MPN domain-containing protein from Gammaproteobacteria, the target: MNLLRPRIALLEYEVFMVVFLDSQHKVIAIEEMFRGSISSASVYPREVAKAVLMHNAVAVIFAHNHPSGQTDPSLADKDITHALMNALSLFDVRVLDHFIFGAGPTVSMAERGML
The starting binder, an antibody Fv with a heavy chain (HC) and a light chain (LC), each numbered sequentially from its first residue: VH: QVQLTESGPGLVAPSQSLSITCTVSGFSLTKKEIHWVRQPPGKGLEWLVVIWAWGKKEYNSALKSRLSISKDNSKSQVFLKMNSLQTDDTAMYYCARMNYDDYWGQGTTLTVSS VL: DIELTQSPATLSVTPGDSVSLSCRASQSIGMSLHWYQQKSHESPRLLIKYIWGRASGIPSRFSGSGSGTDFTLSINSVETEDFGMYFCQQSKQYPLTFGGGTKLEIK

Every structure and every effect on binding described here is computed, not measured in a laboratory.

## Round 1: LC W52M

**Problem.** Would you be able to tell me whether W52M, in the second light-chain loop (CDR-L2), damages the interface between this binder and the target?

**Solution.** Yes, binding likely suffers, and by a large margin, so the starting design stays the reference. In the reference, the binder's Trp52 lies against the target's Ala87 and Leu90. With Met52 the model no longer settles on a dependable way of docking. A likely reason is the loss of Trp's broad aromatic surface, which a slim, flexible Met cannot replace.

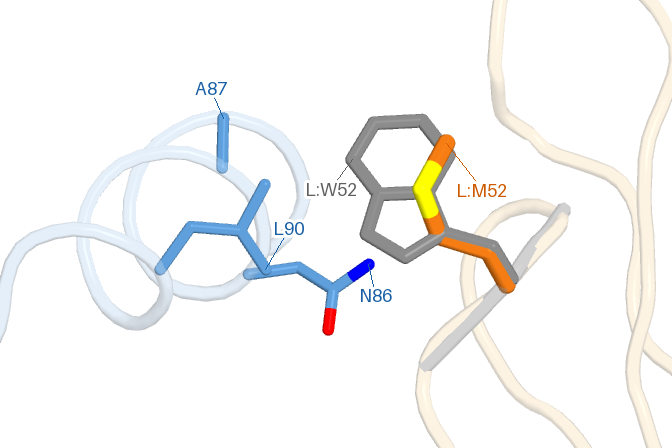
Close-up of LC W52M laid onto the earlier design's pose, with the old side chain in gray, the new one in orange and the target's Asn86, Ala87 and Leu90 in blue. In every panel, a dashed line is a polar contact in that particular model; only those that persist from model to model count as bonds in the text.

## Round 2: LC G53W

**Problem.** Would you expect G53W, one position further along CDR-L2, to destabilise the binder–target complex?

**Solution.** Yes, the complex is likely destabilised, and severely; the reference does not change. The binder's Gly53 only grazes the target's Asn86, so little direct contact is at stake. Even so, Trp53 leaves the prediction without a reliable docked arrangement. Gly has no side chain and Trp has the largest of all, so crowding is a plausible cause.

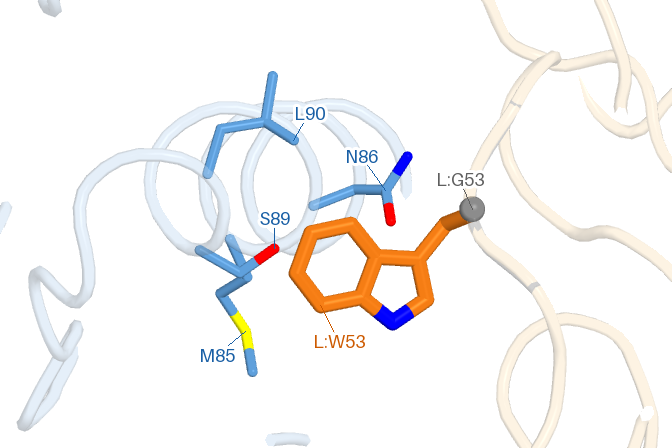
Close-up of LC G53W laid onto the earlier design's pose, with the target's Met85, Asn86, Ser89 and Leu90.

## Round 3: HC K32R + LC S32R + LC S91H

**Problem.** Does the combination of HC K32R (CDR-H1), LC S32R (CDR-L1) and LC S91H (CDR-L3) make this binder stickier to the target?

**Solution.** No, it is predicted to be far less sticky, and the starting design remains the reference. There, HC Lys32 lightly touches the target's Gly113, while LC Ser32 and LC Ser91 each hydrogen-bond to the target's Asp79. With all three mutations, no trustworthy pose emerges. Arg and His are much bulkier than Ser, so the space around Asp79 may be too tight for them, even though Arg's positive charge should attract Asp. The round cannot say which mutation does the harm.

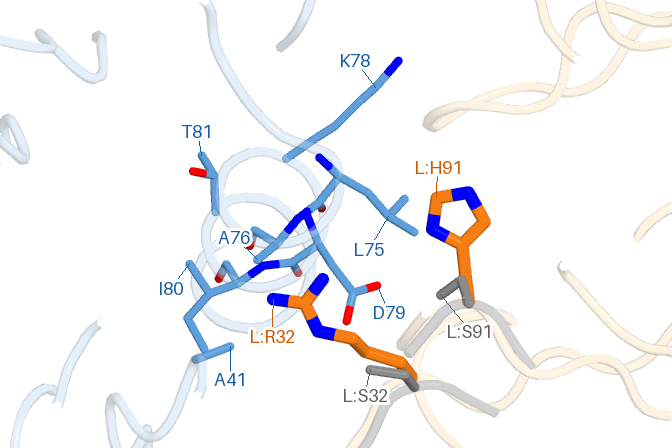
Close-up of LC S32R and LC S91H laid onto the earlier design's pose, with target residues including Leu75, Lys78 and Asp79.

## Round 4: HC W54R + HC Y100N

**Problem.** Would you be able to tell me whether W54R (CDR-H2) plus Y100N (CDR-H3), both in the heavy chain, damages the interface between this binder and the target?

**Solution.** Yes, binding likely suffers heavily, and the reference is kept. In it, the binder's Trp54 rests on the target's Pro73, Arg112 and Met114, and the binder's Tyr100 rests on the target's His82. After the double mutation the model finds no docking it can stand behind. Both changes swap an aromatic side chain for a more polar one, which probably weakens this packing. The two effects cannot be separated here.

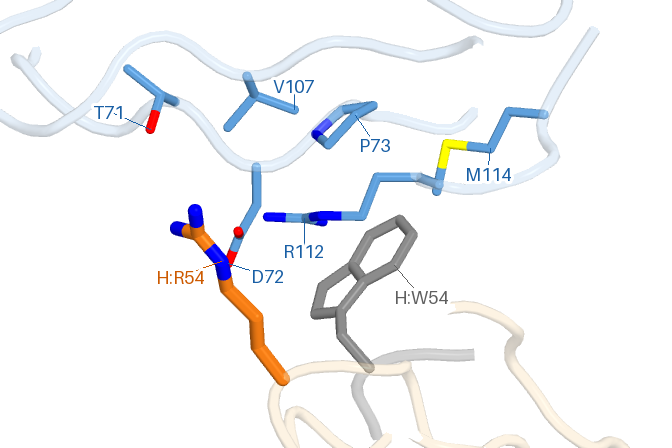
Close-up of HC W54R, with target residues including Asp72, Pro73, Arg112 and Met114.

## Round 5: LC W52I

**Problem.** Would you expect W52I in CDR-L2 to destabilise the binder–target complex?

**Solution.** Yes, the complex is likely destabilised, again by a wide margin, so the starting design is still the reference. The binder's Trp52 gives up its place against the target's Ala87 and Leu90, and the docked arrangement becomes unreliable. Ile is oily, as Met is, but neither is aromatic or as large as Trp. Greasiness alone therefore seems not to be enough here.

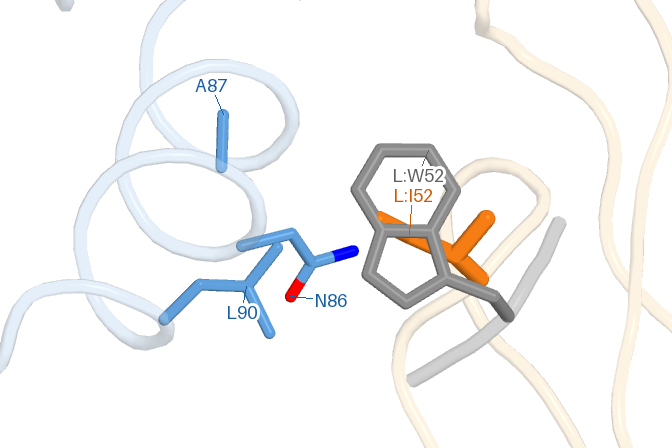
Close-up of LC W52I, with the target's Asn86, Ala87 and Leu90.

## Round 6: LC G53H

**Problem.** Does G53H in CDR-L2 make this binder stickier to the target?

**Solution.** No, it is predicted to be much less sticky, and the reference stands. The binder's Gly53 has only a slight contact with the target's Asn86, and His53 yields no pose worth trusting. His is smaller and more polar than Trp, yet it fares badly too. That fits the idea that this position has little room for a side chain.

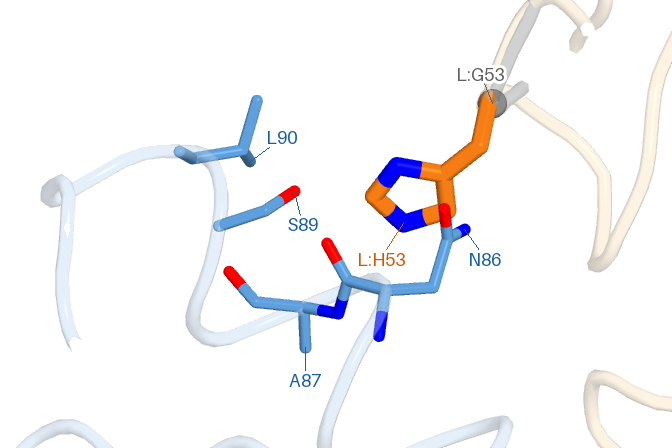
Close-up of LC G53H laid onto the earlier design's pose, with the target's Asn86, Ala87, Ser89 and Leu90.

## Round 7: LC G53L

**Problem.** Would you be able to tell me whether G53L, at the same glycine, damages the interface between this binder and the target?

**Solution.** Yes, binding likely suffers greatly, and the reference is unchanged. Leu53 replaces a glycine that merely brushes the target's Asn86, and the predicted docking falls apart. Leu is neither aromatic nor polar, so Trp, His and Leu have little in common here except being larger than Gly. Size is the simplest explanation, though the contacts alone do not prove it.

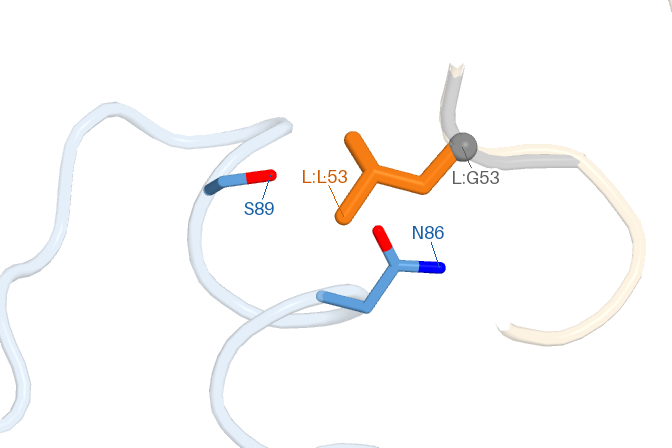
Close-up of LC G53L laid onto the earlier design's pose, with the target's Asn86 and Ser89.

## Round 8: LC S32T

**Problem.** Would you expect S32T in CDR-L1 to destabilise the binder–target complex?

**Solution.** Yes, the complex is likely destabilised, and strongly, so the starting design remains the reference. The binder's Ser32 hydrogen-bonds to the target's Asp79. Thr keeps the hydroxyl group, yet the model loses its grip on a docked pose. The extra methyl group may be more than this spot can hold, which would also suit the poor result when Arg32 is part of a combination.

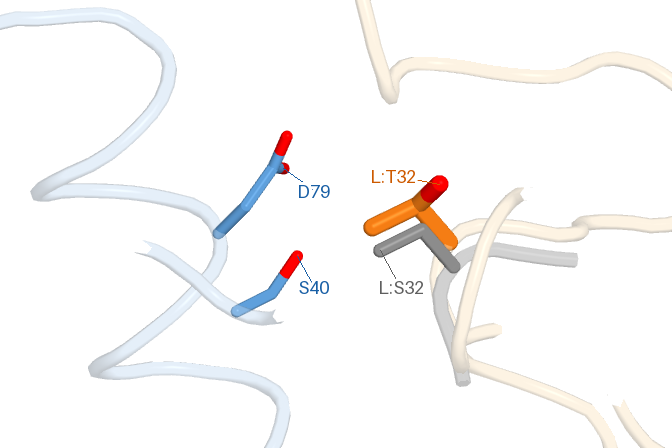
Close-up of LC S32T, with the target's Ser40 and Asp79.

## Round 9: HC M98N

**Problem.** Does M98N in CDR-H3 make this binder stickier to the target?

**Solution.** Yes, it is predicted to be stickier, by a clear margin, and the design with Asn98 becomes the reference. The binder's Met98 has no lasting contact with the target, and Asn98 gains only a light touch on the target's Lys78. A polar side chain may sit more comfortably beside a charged Lys than an oily one does. Still, so small a change in contacts does not fully account for the gain.

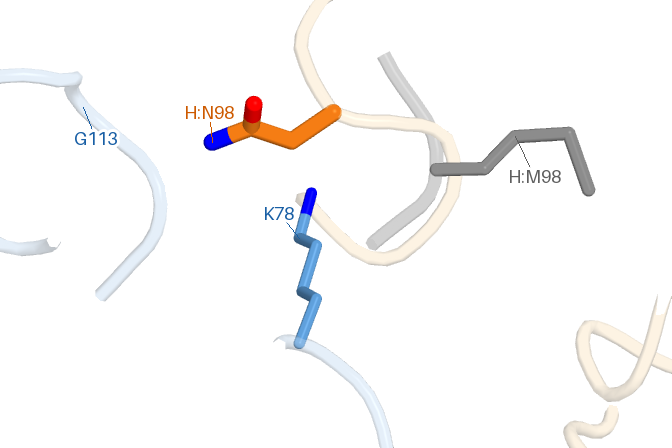
Close-up of HC M98N, with the target's Lys78 and Gly113.

## Round 10: HC K32Q + LC K92R

**Problem.** Would you be able to tell me whether K32Q in the heavy chain (CDR-H1) plus K92R in the light chain (CDR-L3) damages the interface between this binder and the target?

**Solution.** No, it likely benefits binding, clearly so, and both mutations are carried forward in the new reference. HC Gln32 touches the target's Gly113 as lightly as Lys32 did. LC Arg92 now hydrogen-bonds to the target's Ser40, where Lys92 only skimmed Ser40, Leu75 and Asp79. Elsewhere, HC Asn99 packs against the target's Met114 and its side chain bonds to the backbone of Leu115, while HC Glu33 loses its salt bridge with Lys78. The new polar contacts may outweigh that loss, but credit cannot be divided between the two mutations.

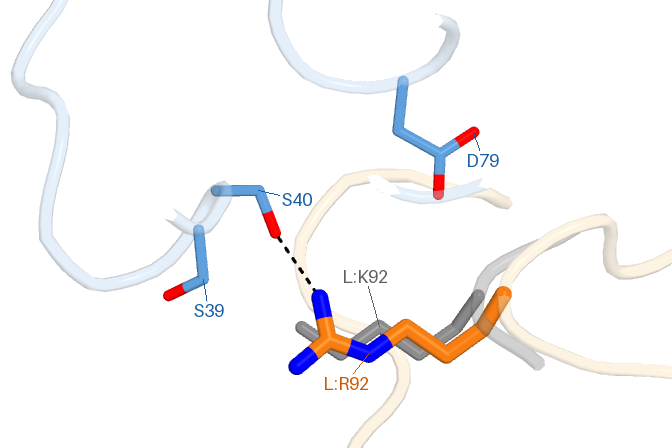
Close-up of LC K92R, with the target's Ser39, Ser40 and Asp79.

## Round 11: HC A53F + HC N99L + LC G30N

**Problem.** Would you expect A53F (CDR-H2) and N99L (CDR-H3) in the heavy chain, together with G30N (CDR-L1) in the light chain, to destabilise the binder–target complex?

**Solution.** Yes, the complex is likely destabilised, very markedly, and the round 10 design stays the reference. In it, HC Ala53 and LC Gly30 only skim the target's Arg112 and Ser40. HC Asn99 does more: it packs on Met114 and its side chain bonds to the backbones of Gly113 and Leu115. The triple mutant has no dependable pose. Leu99 cannot form those side-chain hydrogen bonds, which may contribute, but the larger residues at 53 and 30 could matter as well.

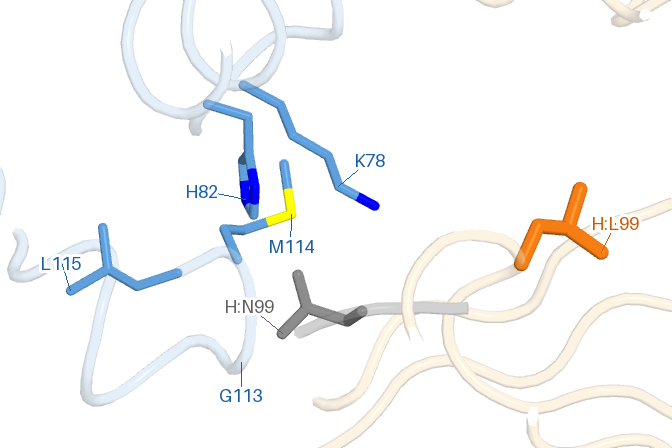
Close-up of HC N99L laid onto the earlier design's pose, with target residues including Gly113, Met114 and Leu115.

## Round 12: LC W52M

**Problem.** Does W52M, now made in the improved reference, make this binder stickier to the target?

**Solution.** No, it is predicted to be less sticky, plainly so, and Trp52 is retained. In the current reference the binder's Trp52 packs against the target's Asn86, Ala87 and Leu90. Met52 barely reaches Asn86. This time the docked arrangement survives, so the lost contact is visible directly. It again suggests that Met offers too little surface to replace the aromatic Trp.

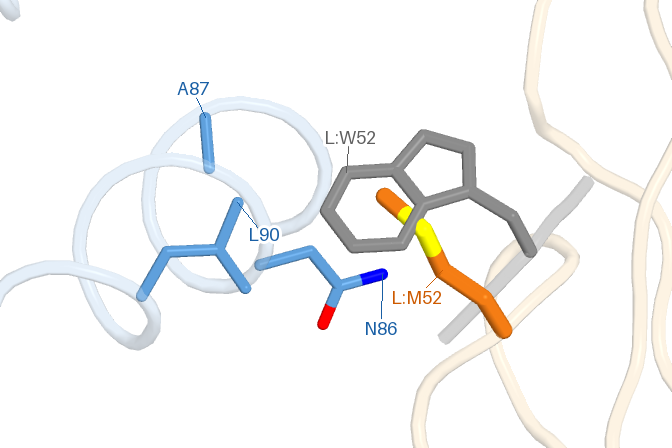
Close-up of LC W52M in the later reference, with the target's Asn86, Ala87 and Leu90.

## Round 13: HC T30S + HC W54L + LC M31Q

**Problem.** Would you be able to tell me whether T30S (CDR-H1) and W54L (CDR-H2) in the heavy chain, plus M31Q (CDR-L1) in the light chain, damages the interface between this binder and the target?

**Solution.** No, it likely benefits binding, and by a large amount; all three mutations enter the new reference. The binder shifts on the target. HC Leu54 leaves Trp54's partners Pro73, Arg112 and Met114, and packs instead on Thr71, Asp72 and Pro105, with a backbone hydrogen bond to Asp72. HC Ser30 makes only a passing contact, and LC Gln31 stays against Ala83, as Met31 did.

HC Glu33 regains its salt bridge with Lys78, and HC Lys31 and Gln32 form hydrogen bonds with Arg112. In exchange, the hydrogen bonds from HC Asn98 and Asn99 are lost. The smaller Leu may permit the closer fit in CDR-H2, but no single mutation can claim the gain.

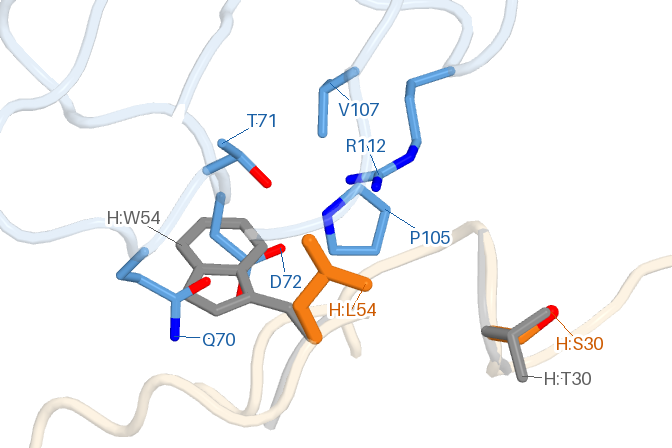
Close-up of HC W54L and HC T30S, with the old binder laid onto the new pose and target residues including Thr71, Asp72, Pro105 and Arg112.

## Round 14: HC L54I + LC Y50L

**Problem.** Would you expect L54I in the heavy chain (CDR-H2) plus Y50L in the light chain (CDR-L2) to destabilise the binder–target complex?

**Solution.** Yes, the complex is likely destabilised, by a large margin, and the round 13 design remains the reference. There, HC Leu54 packs on the target's Thr71, Asp72 and Pro105, and LC Tyr50 packs on the target's His82. The double mutant gives no pose that can be relied on. Leu50 lacks Tyr's aromatic ring and hydroxyl, which may hurt, but Ile54 also differs in shape from Leu54, and the pair is not tested apart.

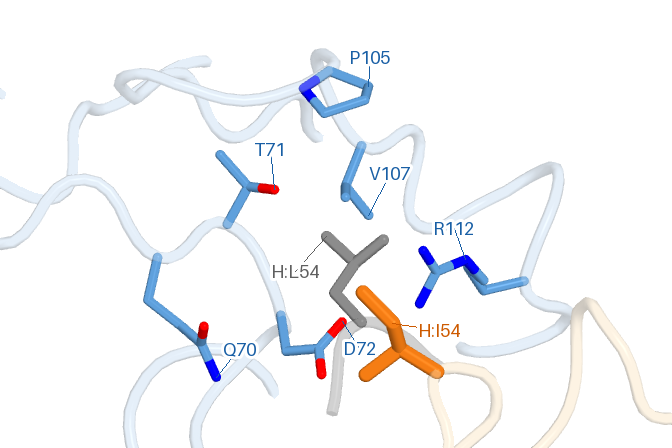
Close-up of HC L54I, with target residues including Thr71, Asp72 and Pro105.

## Round 15: HC L54R + LC Q31E

**Problem.** Does L54R in the heavy chain (CDR-H2) plus Q31E in the light chain (CDR-L1) make this binder stickier to the target?

**Solution.** No, it is predicted to be far less sticky, and neither mutation is kept. HC Arg54 holds on to Asp72 but gives up Thr71 and Pro105. LC Glu31 trades its packing on Ala83 for a hydrogen bond to Asn86. Nearby, HC Gly55 and Lys56 lose hydrogen bonds to Asp72 and Pro73, although LC Tyr50 gains one to Asp79. Replacing oily Leu with charged Arg may weaken the packing, but the contacts do not fully explain so large a drop.

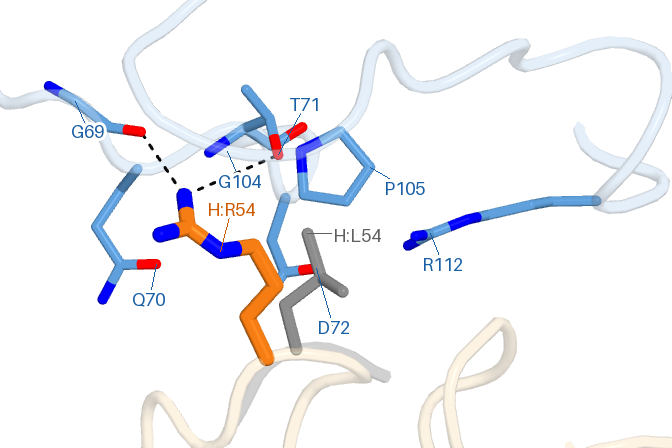
Close-up of HC L54R, with target residues including Thr71, Asp72, Pro105 and Arg112.

## The design that leads

The best design is the one from round 13, predicted to be far better than the start. It carries HC T30S, K32Q, W54L and M98N, and LC M31Q and K92R: VH: QVQLTESGPGLVAPSQSLSITCTVSGFSLSKQEIHWVRQPPGKGLEWLVVIWALGKKEYNSALKSRLSISKDNSKSQVFLKMNSLQTDDTAMYYCARNNYDDYWGQGTTLTVSS VL: DIELTQSPATLSVTPGDSVSLSCRASQSIGQSLHWYQQKSHESPRLLIKYIWGRASGIPSRFSGSGSGTDFTLSINSVETEDFGMYFCQQSRQYPLTFGGGTKLEIK

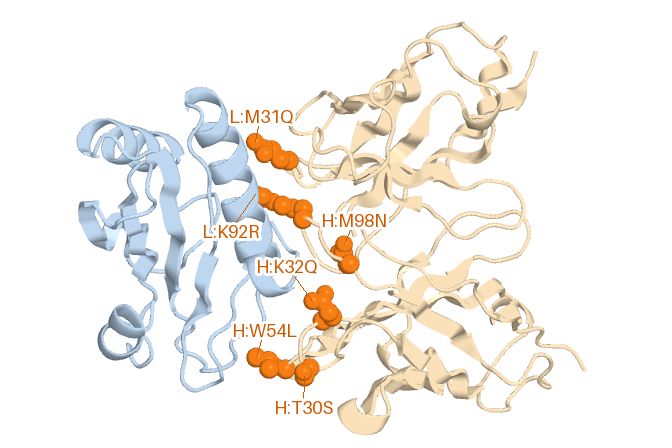
The whole final complex, with the target in pale blue, the binder in pale orange and the side chains that differ from the start as orange spheres.

## What this target wants from a binder

The predictions favor a broad aromatic side chain at LC 52, facing the target's Asn86: Trp outperforms Met in two settings and Ile in one. They favor Gly at LC 53, where Trp, His and Leu all fail, and small Ser at LC 32, where even Thr is too much.

At HC 54, the leading design uses Leu against Thr71, Asp72 and Pro105. Ile and Arg there do badly, but only alongside light-chain mutations, so that preference is less certain. Tyr at LC 50 and HC 100, and Asn at HC 99, also look worth keeping, with the same caution.

Charge matters around the edges. In the final model, HC Glu33 pairs with the target's Lys78, HC Lys31 with Glu111, and LC Arg92 with Asp79. The predictions favor keeping these opposite-charge pairs, avoiding added bulk at LC 32 and 53, and not trading away the aromatic surface at LC 52.